# Shaping an antibody Fv against an inhibitor I9 domain

This site asks an antibody to handle charge and hydrophobicity side by side. Aspartates and glutamates run along an exposed strand and into the next loop, with nonpolar side chains lying between and beside them. A binder has to cover the nonpolar surface while compensating any carboxylate that it cuts off from water.

The target is an inhibitor I9 domain-containing protein from Caulochytrium protostelioides. Every structure and outcome here is a model's prediction, and none has been checked by experiment.

Target sequence: MSGKYIITLKDSVTDAQIEAAAKQITEQGGTITERYTSALKGFAVEMPDNGLHSLQAHEHVEDIEPEGEVSAFAKSALNK

Starting Fv: VH: EVQLVESGGGLVQPGGSLRLSCAASGFTISKKRMHWVRQAPGKGLEWVASIFYKLGKTYYADSVKGRFTISADTSKNTAYLQMNSLRAEDTAVYYCARIQIGKPFSYWGQGTLVTVSS VL: DIQMTQSPSSLSASVGDRVTITCRASQSIGSNLAWYQQKPGKAPKLLIYSASSLKSGVPSRFSGSRSGTDFTLTISSLQPEDFATYYCQQLFLIPITFGQGTKVEIK

Predicted starting complex, target first:
Amino acid sequence: MSGKYIITLKDSVTDAQIEAAAKQITEQGGTITERYTSALKGFAVEMPDNGLHSLQAHEHVEDIEPEGEVSAFAKSALNK
Amino acid sequence: EVQLVESGGGLVQPGGSLRLSCAASGFTISKKRMHWVRQAPGKGLEWVASIFYKLGKTYYADSVKGRFTISADTSKNTAYLQMNSLRAEDTAVYYCARIQIGKPFSYWGQGTLVTVSS
Amino acid sequence: DIQMTQSPSSLSASVGDRVTITCRASQSIGSNLAWYQQKPGKAPKLLIYSASSLKSGVPSRFSGSRSGTDFTLTISSLQPEDFATYYCQQLFLIPITFGQGTKVEIK
């Protein structure tokens, strides 16, 4: 069972910590579909439902949010 | 301390419009997903809409798509719910909420009543 | 969409009784379920997150468990202040959905 999520990182994370978080996401069976580096730091992911537990406790993760229907127009505007 | 304060509820005729506000303190709303959840009198909870401002993401329940618009004013740390083409079934207490997956944090305002009747 | 089927819709019990409320998810949600208590005129209050984790400050008579897509809230010894309506909520996918609620009344 996989869901789509947005994982945000704390504002204070370094590039090395961002890459470590990305590696842990893939180690937990996740697929990173998008990276956020501008307005905030984070990832859009597809994750197994059993992969979220360790990420929810991760020291550099700020939030994990479920994904649903999203306006493609608003997404394009923020990534610029 | 996290606080959420809703305002803007009232009596409105069917087909009318109303804008609800959710003033937040204790966190920056533009960096968090914010929700509107409503409860019709004597009924259960129904999710209405969500916004994640910094990612430009908005989400709507099917029952309100095309009629309601969620937005935010980051300079006022306030989220809004613009409700157009109101119907009797939109009558409810409207809560704004910050709800977090997998953590003990769930913050709700005290609600604002919207009554849609002739 | 994930439907949450909550039962019973209401119950009457005496102080000291063991009370069990169930929710069934229409598909797997892992442990991404919360339980709320709501008293009249008030916003919902979080009791249990992640299916079985008790929020700090909530009495230990409250507990949550999961078996597959079946979730249970248990009050081991009902107290007078536990009169309320209880809701489960899934947090796995948008749209976020709630159970229909269970109203707990004292006999």

Numbering is sequential along each chain, rather than by an antibody scheme. Binder residues are labelled VH or VL, and all others belong to the target.

In the starting model, VH K31, K32, R33, K57 and R98 form salt bridges with the target's acids. VH F52 and L55 cover a patch around target I6 and L40, while VL F92 rests near target Y5. Each variant is built on the current lead and compared with it, beginning with this design.

## VH I99->L + VH I101->L

VH I99->L + VH I101->L renders the Fv more potent in predicted binding. Both positions lie in CDR-H3. VH 99 only grazes target E65 with either side chain, whereas VH 101 moves from E65 and P66 onto Y5 and I64. Leucine branches farther from the backbone and may fit this nonpolar surface better, though the two substitutions are not separated. The variant becomes the current lead.

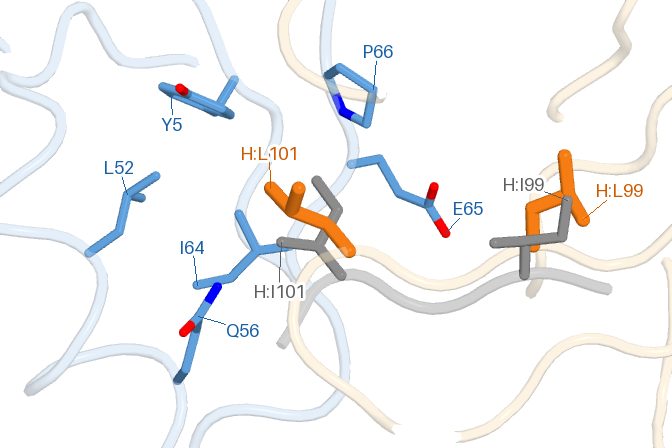
VH I99->L + VH I101->L near target Y5, I64, E65 and P66, with old side chains gray, new ones orange and target residues blue. These views use one predicted model apiece and draw its polar contacts as dashes; the discussion ignores those that don't recur across predictions.

## VH P104->N

The predicted effect of VH P104->N on binding is favorable. Neither residue makes a steady target contact, but the rest of CDR-H3 rearranges. VH Q100 gains a hydrogen bond to E65 and VH K103 a salt bridge to D63, while VH R98 loses both its salt bridges and VH L101 leaves Y5. Removing the proline ring may let the loop settle more comfortably. The asparagine is carried forward.

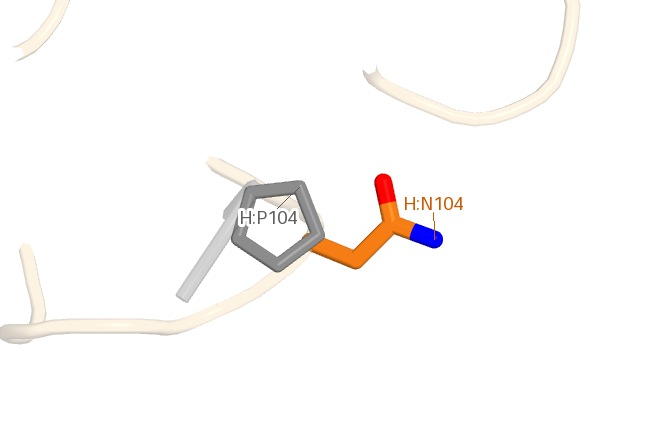
VH P104->N, with no target residue close enough to draw.

## VH K31->M + VH K32->R

VH K31->M + VH K32->R leaves the Fv a much weaker binder in the model, with no reliable pose. In the lead, these CDR-H1 lysines pair with target D11 and with E62 and D63, respectively. Methionine removes one charge and arginine reshapes the other, so either could be responsible. Both lysines stay.

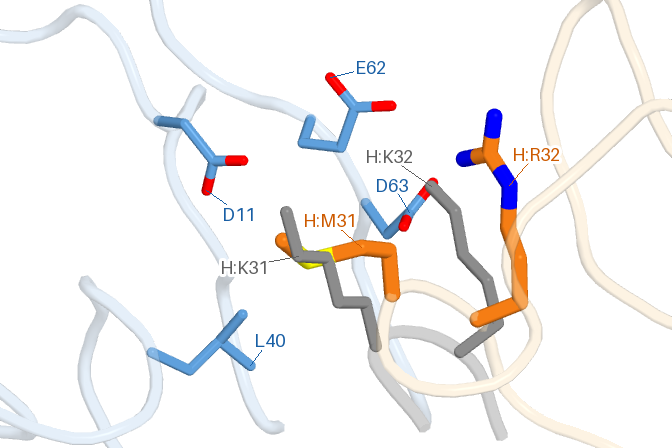
VH K31->M + VH K32->R laid onto the lead's pose, near target D11, E62 and D63.

## VH L101->H + VL F92->I

VH L101->H + VL F92->I lowers predicted potency. The histidine exchanges packing on target I64 for a hydrogen bond to Q56. In CDR-L3, the isoleucine keeps Y5 but loses the phenylalanine's contacts with M1 and D49. One new polar bond probably cannot repay the reduced packing at two positions. The lead is unchanged.

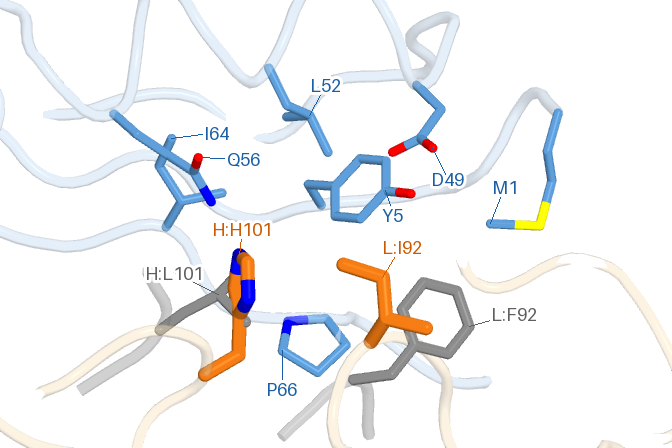
VH L101->H + VL F92->I near target M1, Y5, D49, Q56 and I64.

## VH K31->R + VH L101->I

The computed effect of VH K31->R + VH L101->I is unfavorable. Arginine preserves the salt bridge to target D11, and isoleucine adds Y5 and P66 to the contact with I64. Elsewhere, VH R33 loses its salt bridge to E65 and VH Q100 its hydrogen bond to D63. The extra packing may come at the expense of pairing these acids. Neither substitution is kept.

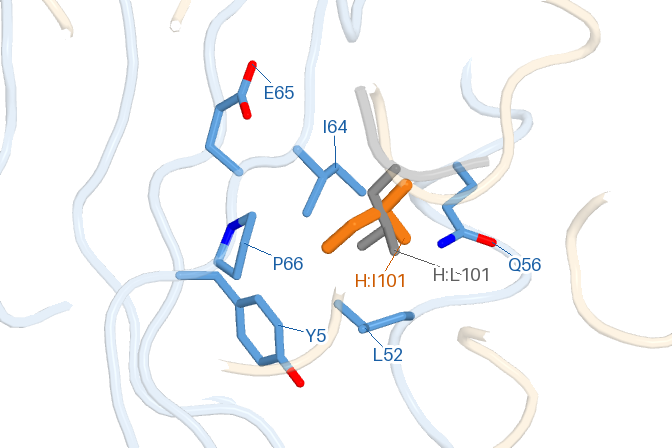
VH L101->I near target Y5, I64 and P66.

## VL I94->W

VL I94->W leaves a far weaker predicted binder. This CDR-L3 position shifts from target E67 to G68. VL L91 gains packing on P66, but VL L93 loses G68 and E69, and VL Q27 loses its hydrogen bond to E69. In this setting, the bulky indole seems to displace its neighbors from the target loop. The lead stands.

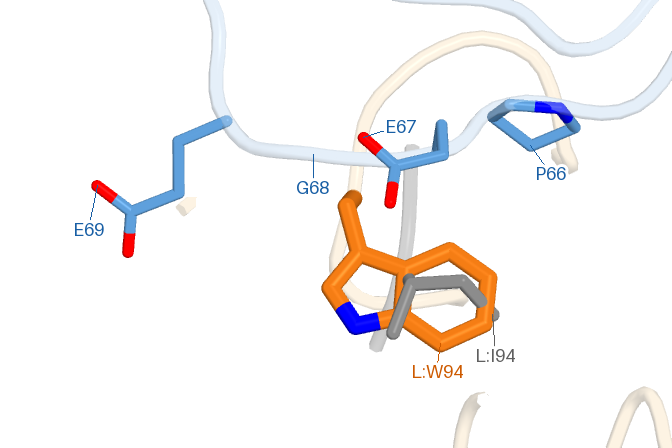
VL I94->W beside target P66, E67, G68 and E69.

## VL N32->D + VL L91->F

VL N32->D + VL L91->F renders the Fv much less potent by prediction, and no dependable pose emerges. Both original residues sit at the margin of contact, VL N32 in CDR-L1 near target L52 and Q56, and VL L91 in CDR-L3 near P66. Crowding by the ring or a poorly placed charge is plausible, but the contacts cannot decide. The pair is dropped.

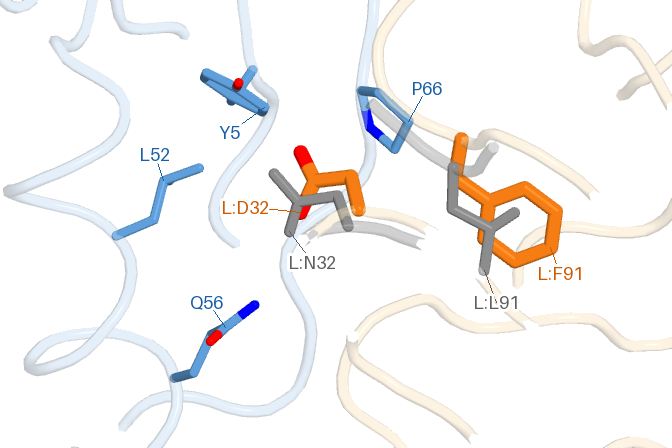
VL N32->D + VL L91->F laid onto the lead's pose, near target Y5, L52, Q56 and P66.

## VH K54->A

VH K54->A has a favorable modelled effect on binding. The CDR-H2 lysine lies against target A39 and L40 without a salt bridge, and alanine keeps only the L40 contact. The gain may come from removing a flexible, unpaired charge from a nonpolar patch. This variant becomes the lead.

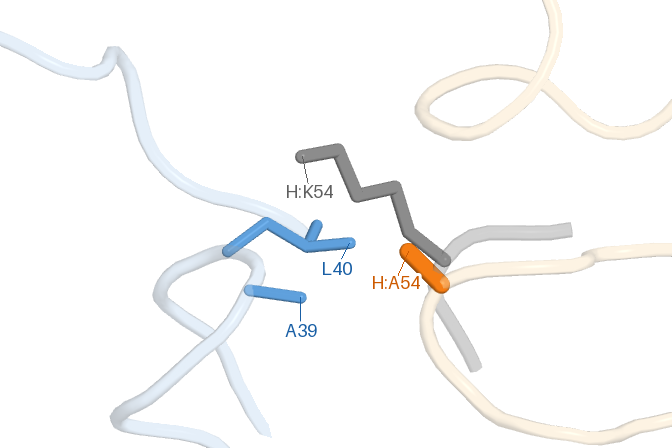
VH K54->A beside target A39 and L40.

## VH R33->F + VL I94->W

VH R33->F + VL I94->W leaves the Fv a stronger predicted binder, in a shifted pose. In CDR-H1, phenylalanine still packs on target E65 but gives up arginine's salt bridge there and its contacts with P66, including a hydrogen bond to the backbone.

The tryptophan now hydrogen-bonds to that P66 backbone and packs on P66, E67 and E69, which the isoleucine hardly engaged. Its main chain also pairs with those of G68 and V70, and VH R98 regains D63. Since tryptophan alone fared badly on an earlier lead, removing the arginine may free its place at P66. Both substitutions are carried forward.

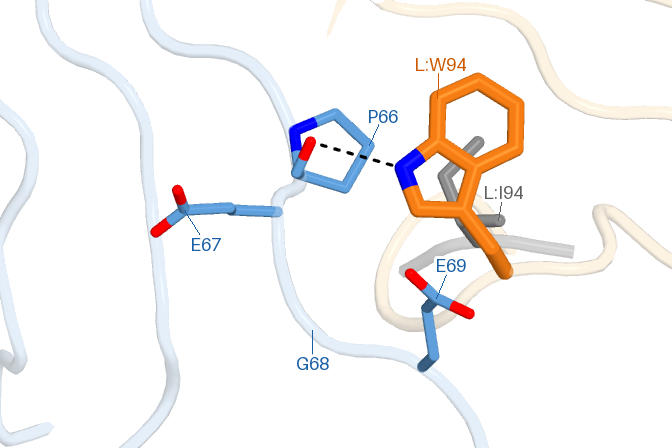
VL I94->W against target P66, E67, G68 and E69.

## VH F52->L

VH F52->L renders the Fv far less potent in the model. The CDR-H2 ring spans target T8 and L40, whereas leucine reaches only L40. The pose shifts, costing VH K32 its salt bridge to D63, VH L55 its packing on I6 and VH Y59 its packing on E69. The ring probably helps position the whole Fv, and it stays.

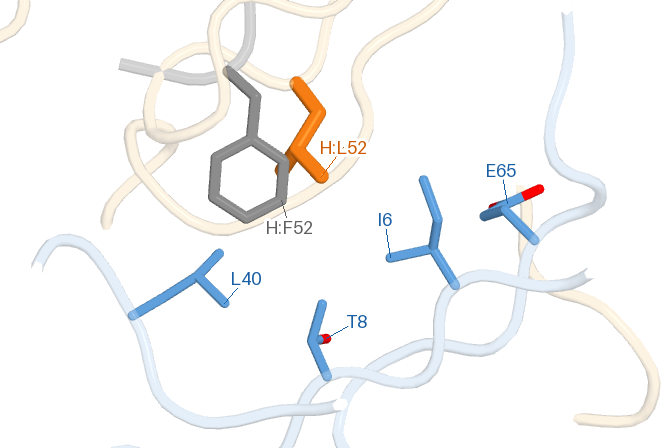
VH F52->L near target I6, T8 and L40.

## VL L91->V

The predicted effect of VL L91->V is strongly unfavorable. The shorter valine scarcely reaches target P66. Despite some new packing elsewhere, VL W94 loses its hydrogen bond to the P66 backbone and VH F52 leaves T8. Leucine may therefore matter as a support for the surrounding interface, and the lead retains it.

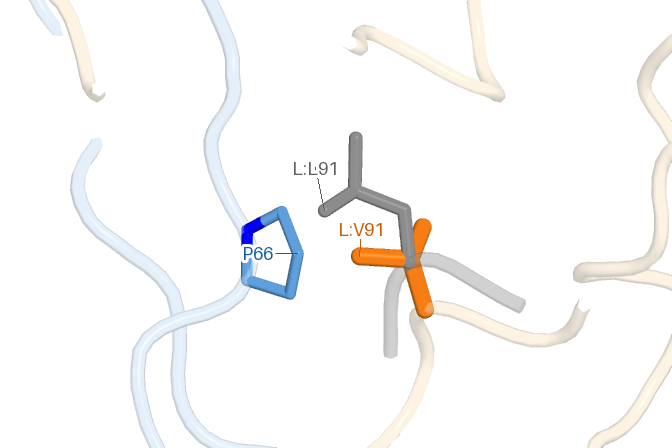
VL L91->V beside target P66.

## VL G30->L + VL N32->D

VL G30->L + VL N32->D leaves a stronger binder by prediction. Leucine packs on target M1, S2 and D49, where glycine offered almost nothing. Aspartate turns a glancing contact with Y5 into packing and a hydrogen bond, as suits a carboxylate near a tyrosine hydroxyl. VL F92 leaves Y5 and VL L91 leaves P66, while VH Y59 gains a hydrogen bond to E69.

Either CDR-L1 change could carry the benefit, but aspartate is evidently acceptable in this context. The pair joins the lead.

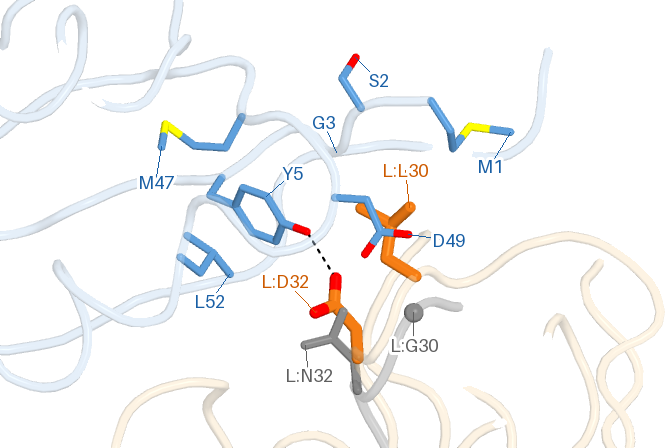
VL G30->L + VL N32->D near target M1, S2, Y5 and D49.

## VH L101->A + VL L93->F

VH L101->A + VL L93->F sharply reduces predicted potency. In the lead, VH L101 packs on target Y5, I64 and P66 and makes main-chain hydrogen bonds with Q56 and I64. Alanine holds none of these steadily. The phenylalanine in CDR-L3 keeps E69 and V70 but trades G68 for M1, and VH Y59 loses E69. The vacated nonpolar site is the likelier cause, although it is not isolated. Both leucines remain.

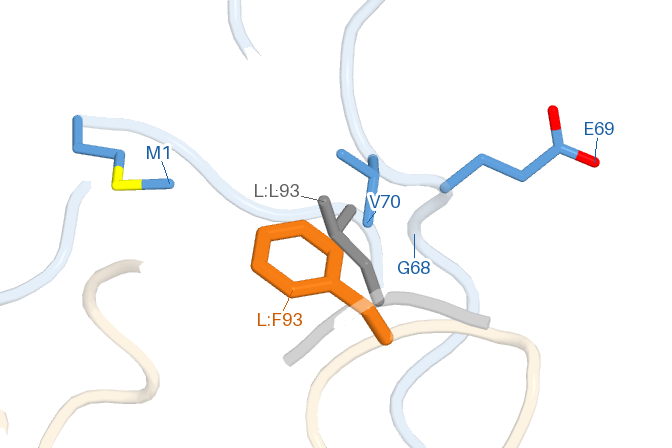
VL L93->F near target M1, G68, E69 and V70.

## VH F33->T

The computed effect of VH F33->T is highly unfavorable, and the complex has no trustworthy pose. Phenylalanine packs on target E65 and forms a main-chain hydrogen bond with it. Arginine also packed there, so threonine may simply be too small to fill the space. The lead keeps phenylalanine.

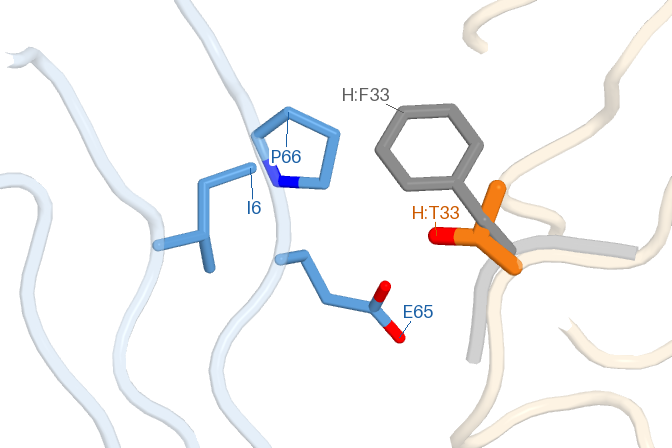
VH F33->T laid onto the lead's pose, near target I6, E65 and P66.

## VH G102->H + VL W94->M

VH G102->H + VL W94->M leaves a weaker predicted binder. The CDR-H3 histidine adds packing on target L52, Q56 and I64 and a hydrogen bond to Q56, but neighboring VH L101 loses its main-chain pairing with I64. Methionine preserves the main-chain bonds to G68 and V70 and packs on E69, yet loses P66 and E67. The indole's missing hydrogen bond, a disturbed CDR-H3, or both may outweigh the additions. The lead is unchanged.

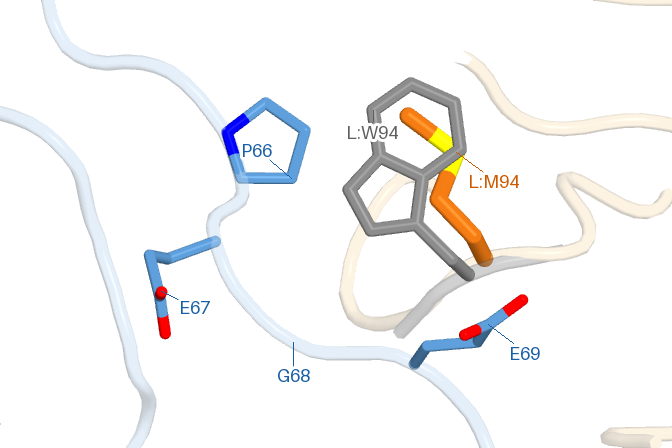
VL W94->M beside target P66, E67, G68 and E69.

## VH R98->G + VH L101->I

VH R98->G + VH L101->I renders the Fv much less potent by prediction, with no credible pose. Glycine removes the salt bridges to target D63 and E65 and may loosen the base of CDR-H3. Isoleucine alters the residue seated on Y5, I64 and P66. It has supported a pose before, which points toward the lost arginine without proving it. The variant is discarded.

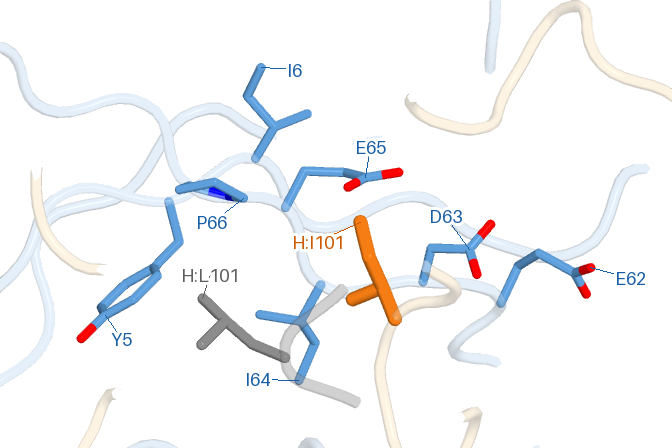
VH L101->I laid onto the lead's pose, near target Y5, I64 and P66.

## The final design

The best design overall carries VH R33->F + K54->A + I99->L + I101->L + P104->N and VL G30->L + N32->D + I94->W. It is predicted to bind far better than the starting Fv, with a confidently modelled interface.

Final Fv: VH: EVQLVESGGGLVQPGGSLRLSCAASGFTISKKFMHWVRQAPGKGLEWVASIFYALGKTYYADSVKGRFTISADTSKNTAYLQMNSLRAEDTAVYYCARLQLGKNFSYWGQGTLVTVSS VL: DIQMTQSPSSLSASVGDRVTITCRASQSILSDLAWYQQKPGKAPKLLIYSASSLKSGVPSRFSGSRSGTDFTLTISSLQPEDFATYYCQQLFLWPITFGQGTKVEIK

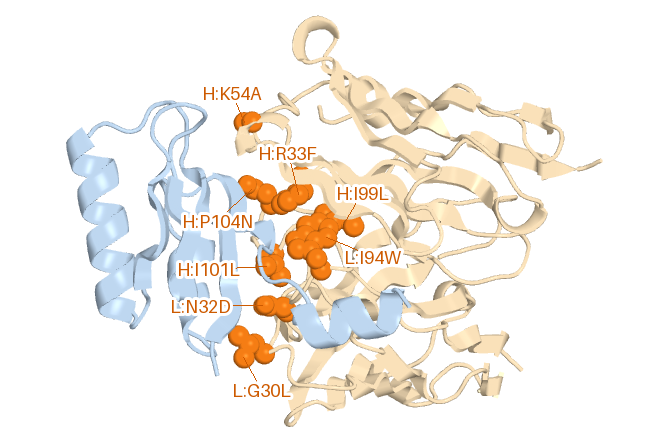
The whole final complex, with the target pale blue, the binder pale orange and side chains that differ from the start as orange spheres.

## What this target wants

The predictions favor positive charges that have acidic partners: VH K31 at target D11, VH K32 at E62 and D63, VH R98 at D63 and E65, and VH K57 at E67. Where no acid is engaged, as at VH 54, alanine is preferred to lysine.

Between the charges, the models favor well-fitted nonpolar side chains. These are leucine at VH 101 on target Y5, I64 and P66, an aromatic ring at VH 52 on T8 and L40, and a bulky residue at VH 33 on E65. Tryptophan at VL 94 supplies both packing and a hydrogen bond at P66, but is favored only in designs that also carry VH F33. Near the target's N-terminus, the preferred pair is a hydrophobic VL L30 with VL D32 hydrogen-bonded to Y5.

The predictions argue against shrinking VH F33, VH F52 or VL L91, and against combinations that remove VH L101 or the paired charges of VH K31 and VH R98. They also disfavor variants that gain contacts, such as histidine bonds to target Q56, while giving up established ones.